# Mutating an antibody Fv against a clostridial carrier domain-containing protein

The target was a carrier domain-containing protein from Clostridia, possibly a single domain of it: MGYQDDYVMRTISDLVRAIARLVLGKSDIDYDLPEDEDKYTDLDRVYKRLKDLVDEGNINDAENLLTDELDTDSLDCLEMALTFYMYLNQLKDEELYTANYSREEIVDGINSVCAEYGISGFEHFVDTTMV

The starting binder was an antibody Fv: VH: EVQLVQSGAEVKKPGSSVKVSCKASGYTSKWYIFSWVRQAPGQGLEWMGEILGILGTAYYAQKFQGRVTITADESTSTAYMELSSLRSEDTAVYYCARDYDLDFALGYWGQGTLVTVSS VL: NFMLTQPHSVSESPGKTVTISCTRSSGSSGSYEFQWYQQRPGSAPTTVIYRDSDRPSGVPDRFSGSIDSSSNSASLTISGLKTEDEADYYCQSSARGRIQLVFGGGTKLTVL

Predicted starting complex, target first:
Amino acid sequence: MGYQDDYVMRTISDLVRAIARLVLGKSDIDYDLPEDEDKYTDLDRVYKRLKDLVDEGNINDAENLLTDELDTDSLDCLEMALTFYMYLNQLKDEELYTANYSREEIVDGINSVCAEYGISGFEHFVDTTMV
Amino acid sequence: EVQLVQSGAEVKKPGSSVKVSCKASGYTSKWYIFSWVRQAPGQGLEWMGEILGILGTAYYAQKFQGRVTITADESTSTAYMELSSLRSEDTAVYYCARDYDLDFALGYWGQGTLVTVSS
Amino acid sequence: NFMLTQPHSVSESPGKTVTISCTRSSGSSGSYEFQWYQQRPGSAPTTVIYRDSDRPSGVPDRFSGSIDSSSNSASLTISGLKTEDEADYYCQSSARGRIQLVFGGGTKLTVL
């Protein structure tokens, strides 16, 4: 049970790293908010709002905001989106469930973002790795 | 530790094709990337392309697009590189390499395969 | 895409320190990963630095890597230079948003 949960969390992390490697040209995502709020870009303000919604227990509202704010011309926005899903992936299953969300929805969310960016080849990544 | 063993040297005629194999032994991650790099005599290293073995998706340097095919057999941990329409300037040592862990490092290198194209 | 420029050759005496530069012709914001490879005559390359500054197991700590974001460059530094360090050295980086690895032209290190 705990072993399977750790496996799924690592598989999601590997999916994000594969997208970063093959699309972003990075070995891993490395986006985070500047320490100084005076240096926030518009993207940083969106991500800050996403984190605040998640911390309030409003994960579905956060995901809806992310979807509305996606800029498919921006790879920096893609990296922020993946960072958001990695933030969700750090939550325990119980925290996700209490927020009316699930770890399976993280995978669905990542795949949906890839589709918006026209990125293919990852649709069955989790299914392949679970075999 | 990971070791990469390549197929032996080949002598080819212009216009033919060559297929080089690269078998990995030892295991570090299932998210491995095989890369192919060649080095003509007295020249530097030239990246040809890569494949993420578990997905079967290959990516090619623009110079080789249309002539190179990179494949992988996950069940045997073996990658293949096939280069078609060979010319004398394709004479080179062909290396396979593998990443450490979904990174851009060519962390493990094969011994190289000399391909000589001569009439 | 971009090019990686290295000096054609460098030389230095045993026991001294040498630095080999690698300049990327264009860049993007954010972190770039540079790798360094050593190739002795007649041998396959081996990795001496990856992810800018990490050493693989078995590479001595006298090999170090660094980056300079302001000049879009990387450096390989070899201190306590030994005659066995005489080799060709290649830097490598990747293209953002496109799967392509790029090698520098290589630097011949001579230890005199």

The site combined helical target residues, including R17, R21, L22 and F125, with loops at G25–D28 and I119–F122. Binder residues are labelled VH or VL, unlabelled residues belong to the target, and numbering is sequential along each chain. All structures and outcomes were computed, and none was confirmed by experiment.

## VH D101Q

VH D101, in CDR-H3, formed a salt bridge and a backbone hydrogen bond with R17. The mutant was predicted to bind less tightly than the starting design. It could not be placed reliably, so the lost charge was only a possible cause.

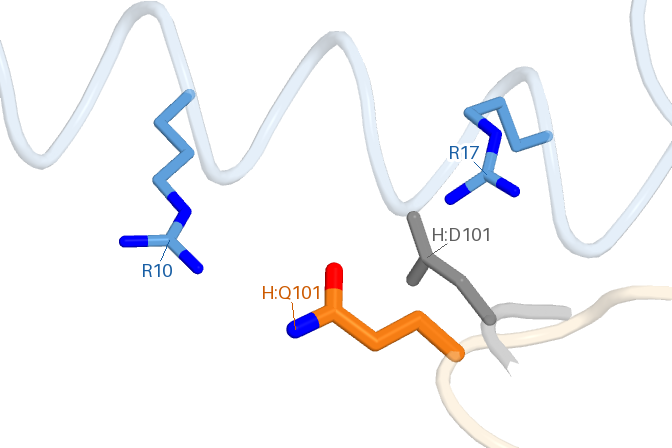
VH D101Q near R10 and R17, with the old side chain gray, the new one orange and target residues blue. Dashes in these pictures mark polar contacts in a single prediction; the text follows the consensus of the predictions, so the two can differ.

## VL R96K

VL R96, in CDR-L3, made a salt bridge with D76. Lysine left the modelled binder no more or less sticky. It held no steady contact, suggesting that the bridge was dispensable.

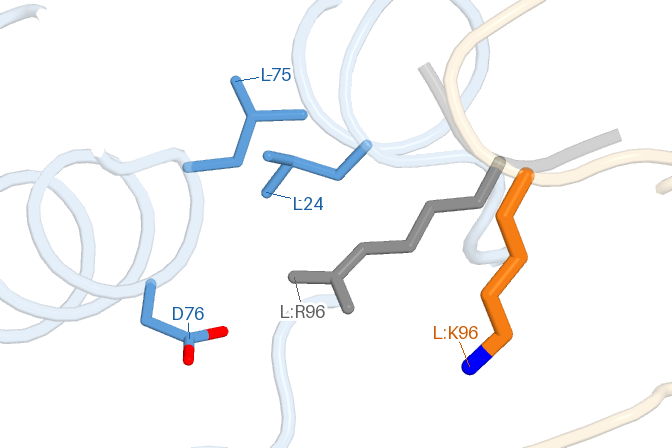
VL R96K with L24, L75 and D76.

## VH I33T

VH I33, in CDR-H1, rested against R21. The computed verdict on threonine was detrimental. It only grazed R21, and VH K30 lost its hydrogen bond to the T129 backbone. A smaller, more polar residue probably covered the arginine's hydrocarbon stem poorly.

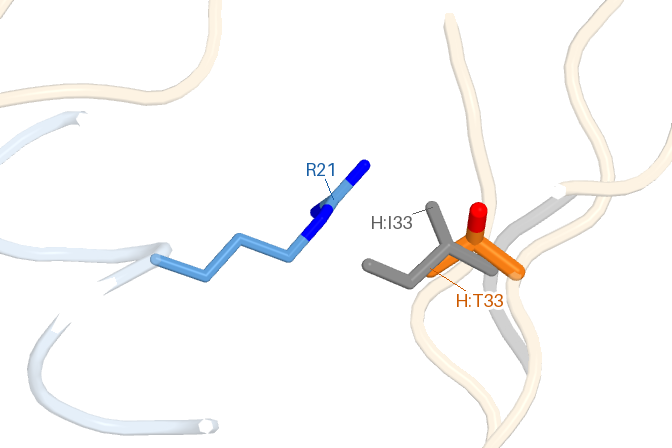
VH I33T with R21.

## VL S94F

VL S94, in CDR-L3, brushed G25. The mutant complex was predicted to be weaker than the running best. No reliable binding arrangement emerged, though the ring may have been too bulky for this position.

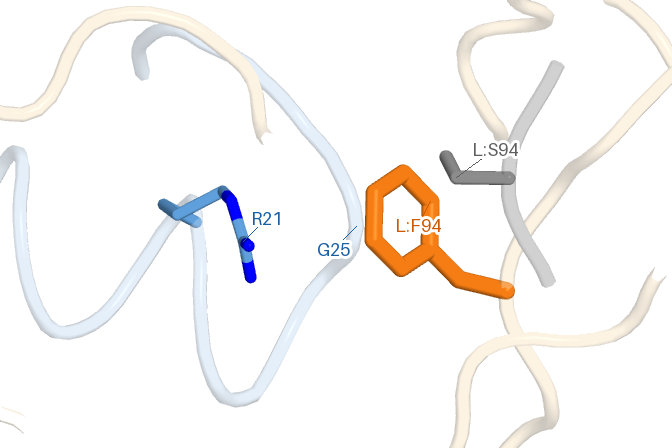
VL S94F with R21 and G25.

## VL R98P

VL R98, also in CDR-L3, had no lasting contact with the target. Proline made the binder stickier in the prediction and was carried forward. It made no steady contact either, leaving the gain unexplained, although proline can stiffen a loop.

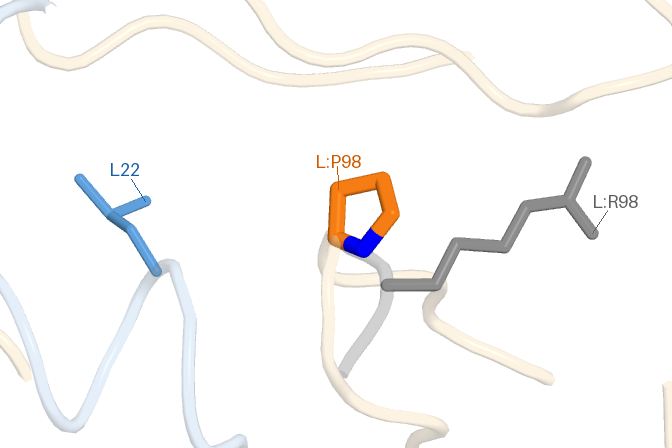
VL R98P with L22.

## VH T57I and VH F104S

VH T57, in CDR-H2, lacked a steady contact, while VH F104, in CDR-H3, lay against R21, G25 and K26. The pair was computed to be beneficial, and both mutations joined the running best.

VH I57 packed against G121 and F122, and nearby VH L55 reached T128. VH S104 hydrogen-bonded to the G25 backbone and, through its own backbone, to S27. Either the nonpolar packing or the new bonds could have supplied the gain.

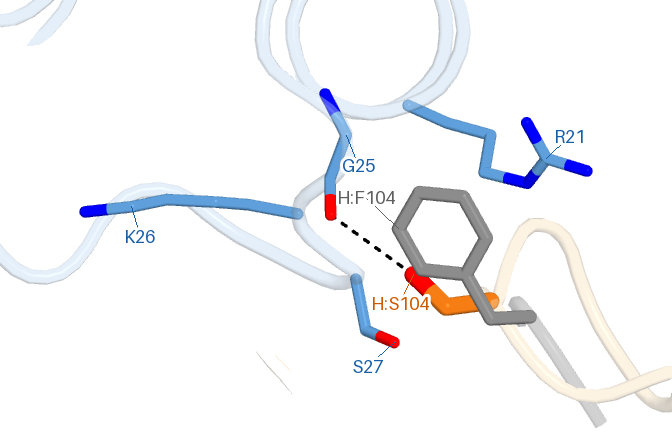
VH F104S with R21, G25, K26 and S27.

## VH Y100D

VH Y100, in CDR-H3, made no consistent target contact. The mutant was predicted to bind about as tightly as the running best. The aspartate also stayed off the target, but VH D99 gained a salt bridge to R21 and VH L102 packed against that arginine. Hydrogen bonds lost from VH D103 and VH S104 may have offset this.

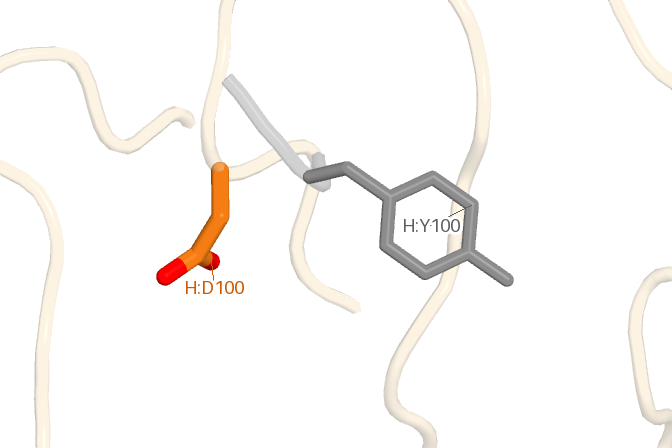
VH Y100D, with the old binder laid onto the new pose and no target residue close enough to draw.

## VH I57L and VH S104K

VH I57 touched G121 and F122, and VH S104 bonded to G25 and S27. Together, the mutations rendered the modelled binder less sticky. Leucine kept the same partners, whereas lysine only skimmed S27. A positive charge near R21 and K26 may have been unfavorable, but leucine's different shape could also have mattered.

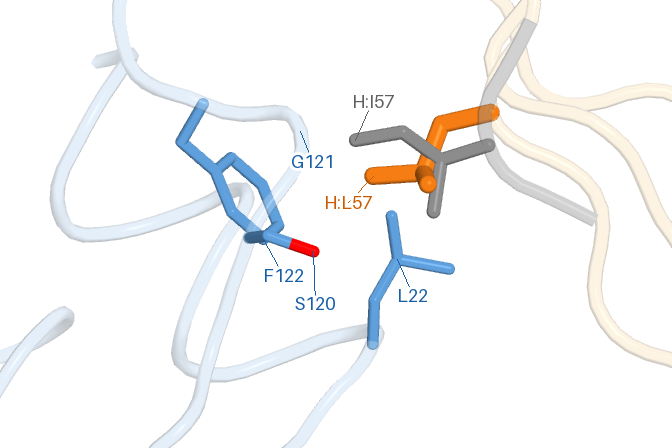
VH I57L with L22, S120, G121 and F122.

## VL E33I

VL E33, in CDR-L1, lay against K26 and S27 and hydrogen-bonded to the side chain and backbone of S27. The predicted effect of isoleucine was detrimental. It found no steady partner, and VH S104 and VL R51 also lost contacts with S27. The glutamate probably anchored this loop through bonds that a hydrocarbon side chain cannot make.

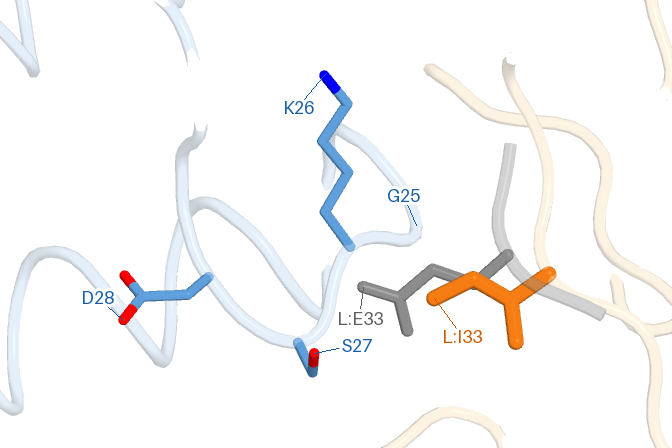
VL E33I with G25, K26, S27 and D28.

## VH S104F and VH L106F

VH S104 bonded to G25 and S27, while VH L106 had no stable contact. Predicted binding roughly matched the running best. VH F104 again covered R21, G25 and K26, VH F106 stayed unengaged, and VL I99 lost its hold on L22. The gains and losses may have cancelled.

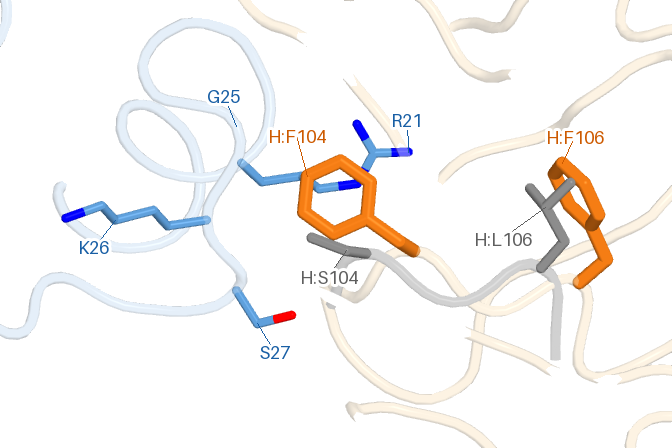
VH S104F and VH L106F with R21, G25, K26 and S27.

## VH S104D and VL R51N

VH S104 bonded to the target loop, where VL R51, in CDR-L2, leaned on S27. The double mutant was less sticky in the prediction. VH D104 formed a salt bridge with R21 and VH D103 another with R17, but VL N51 scarcely reached S27. The new bridges apparently did not make up for the lost loop contacts.

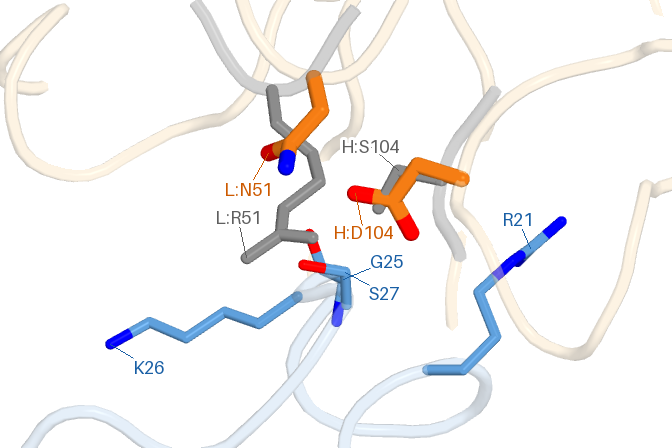
VH S104D and VL R51N with R21, G25, K26 and S27.

## VH I33L and VH E50L

VH I33 packed against R21, and VH E50, in CDR-H2, formed a salt bridge with it. The computed verdict was inconsequential. VH L33 touched R21 and L22, while VH L50 only grazed L22. VH D99 took over the bridge to R21, and VH D103 replaced VH D101 in the bridge to R17, suggesting that these acids could stand in for one another.

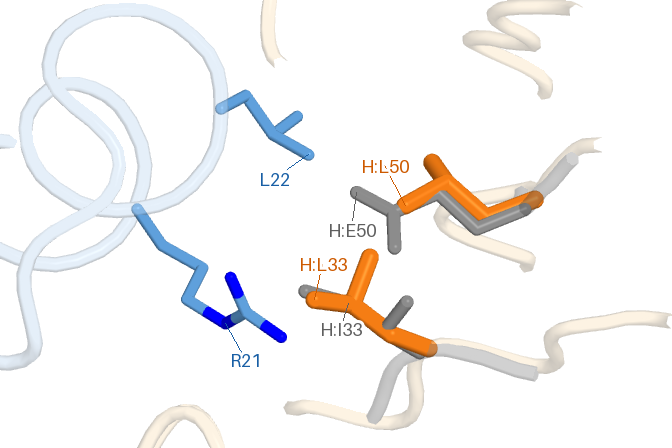
VH I33L and VH E50L with R21 and L22.

## VH S104G

This mutation removed the side chain of VH S104, the partner of G25 and S27. The complex was predicted to be about as tight as the running best. Glycine merely brushed R21, so the serine's hydrogen bonds probably added little overall.

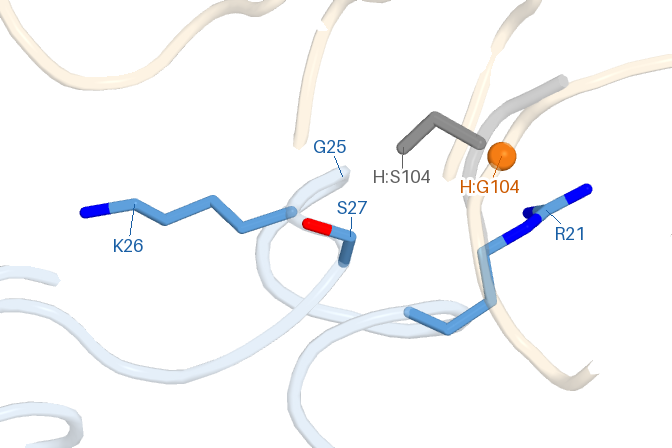
VH S104G with R21, G25, K26 and S27.

## VH W31K and VH I54E

VH W31, in CDR-H1, lay against D14, F125 and T129, and VH I54, in CDR-H2, touched T128. The pair left modelled stickiness about unchanged. Lysine formed a salt bridge with D14 and still met F125, while glutamate had no steady partner. The bridge, along with new packing of VH L52 against F125, may have balanced the lost nonpolar contact.

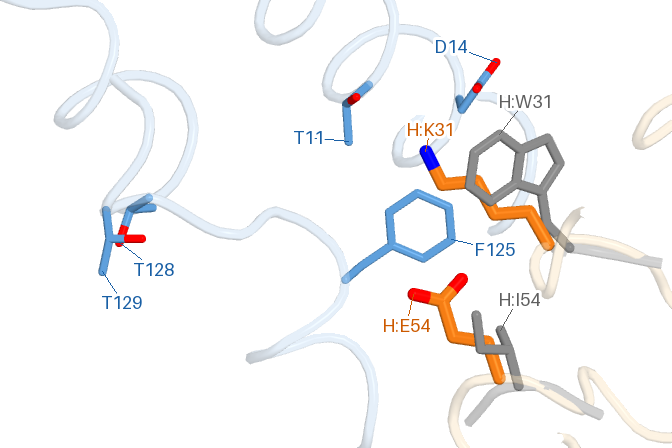
VH W31K and VH I54E with T11, D14, F125, T128 and T129.

## VH S104V and VL Q100G

VH S104 bonded to G25 and S27, whereas VL Q100, in CDR-L3, had no regular partner. The predicted effect was negligible. Valine packed against K26 and kept the backbone bond to S27, and glycine remained unengaged. This again suggested that the serine hydroxyl was optional.

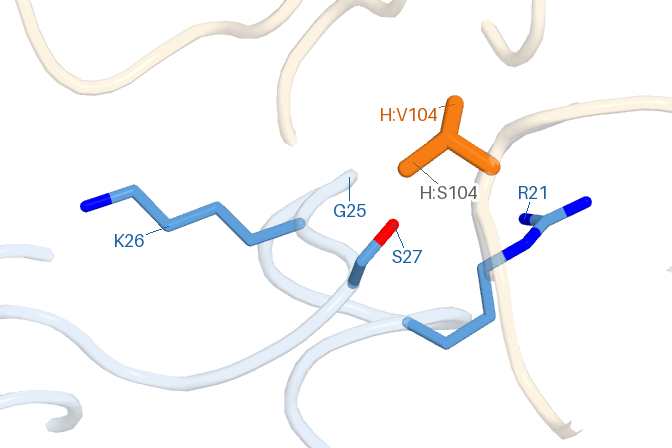
VH S104V with R21, G25, K26 and S27.

## VH I33T and VL S94D

VH I33 rested on R21, and VL S94 lightly touched G25. The mutant was predicted to bind far less tightly than the running best. The binder adopted a different pose, with VH T33 hardly reaching R21 and VL D94 against S27. Threonine had been unfavorable alone in the starting design, and a larger, charged residue at VL 94 may have compounded the damage.

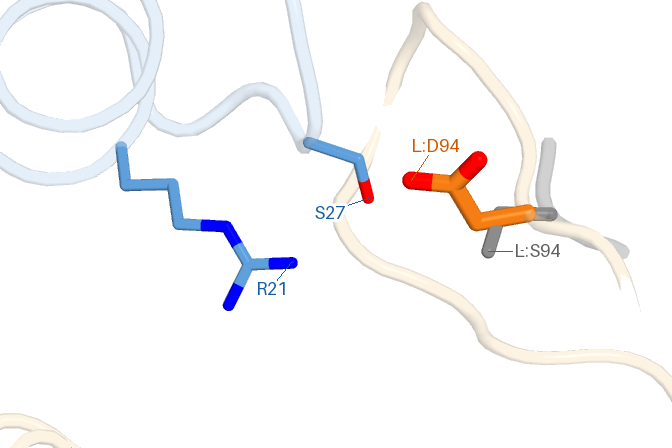
VL S94D with R21 and S27, the old binder laid onto the new pose.

## VH Y100D and VH S104F

VH Y100 had no steady contact, and VH S104 bonded to G25 and S27. These mutations made the modelled binder stickier, and both were kept.

VH F104 spread across R21, G25, K26 and S27. VH D100 stayed off the target, but VH D99 and VH L102 again engaged R21 as VH D103 lost its bond there. VH Y100D alone had been neutral, as had VH S104F alongside VH L106F, so the benefit probably depended on the combination. Phenylalanine may have suited a loop arrangement in which serine lost its bonds.

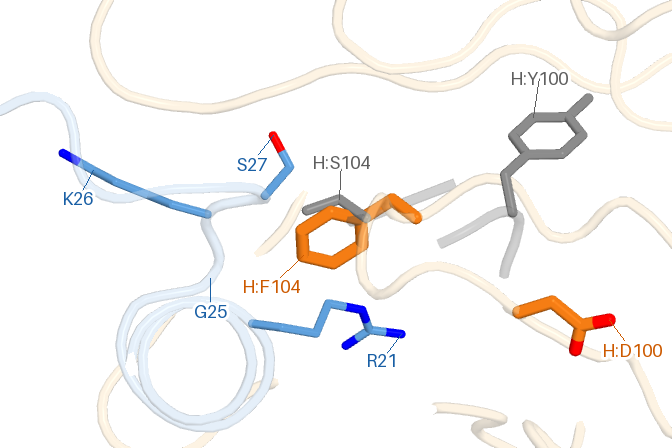
VH S104F and VH Y100D with R21, G25, K26 and S27.

## VH T57I, VH Y100D and VL R98P together

The overall best design carried these mutations, with VH 104 back at its starting phenylalanine: VH: EVQLVQSGAEVKKPGSSVKVSCKASGYTSKWYIFSWVRQAPGQGLEWMGEILGILGIAYYAQKFQGRVTITADESTSTAYMELSSLRSEDTAVYYCARDDDLDFALGYWGQGTLVTVSS VL: NFMLTQPHSVSESPGKTVTISCTRSSGSSGSYEFQWYQQRPGSAPTTVIYRDSDRPSGVPDRFSGSIDSSSNSASLTISGLKTEDEADYYCQSSARGPIQLVFGGGTKLTVL

It ranked far above the start in predicted binding, and its interface was modelled with confidence.

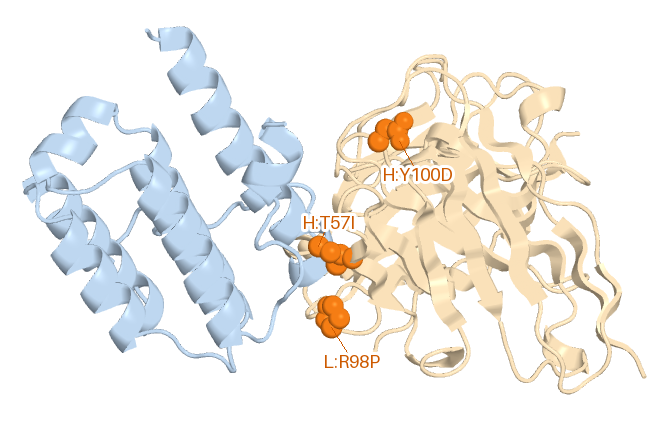
The final complex, with the target pale blue, the binder pale orange and side chains that differ from the start as orange spheres.

## What the target wanted from a binder

The predictions favored surrounding R21 with nonpolar side chains at VH 33, VH 102 and VH 104, plus an acid at VH 50 or VH 99. They also favored aspartate at VH 101 facing R17, and a hydrogen-bonding glutamate at VL 33 facing S27. In the best design, VH L55 and VH I57 covered the nonpolar patch around F122, while the CDR-L3 backbone bonded to L22 and V23. Proline at VL 98, and aspartate at VH 100 when paired with VH F104, seemed to help indirectly.

The changes to avoid were threonine at VH 33, glutamine at VH 101, isoleucine at VL 33, and bulk or possibly charge at VL 94. VH 104 tolerated uncharged residues from glycine to phenylalanine, but the predictions disfavored both mutants that put a charge there, although each also carried a second mutation.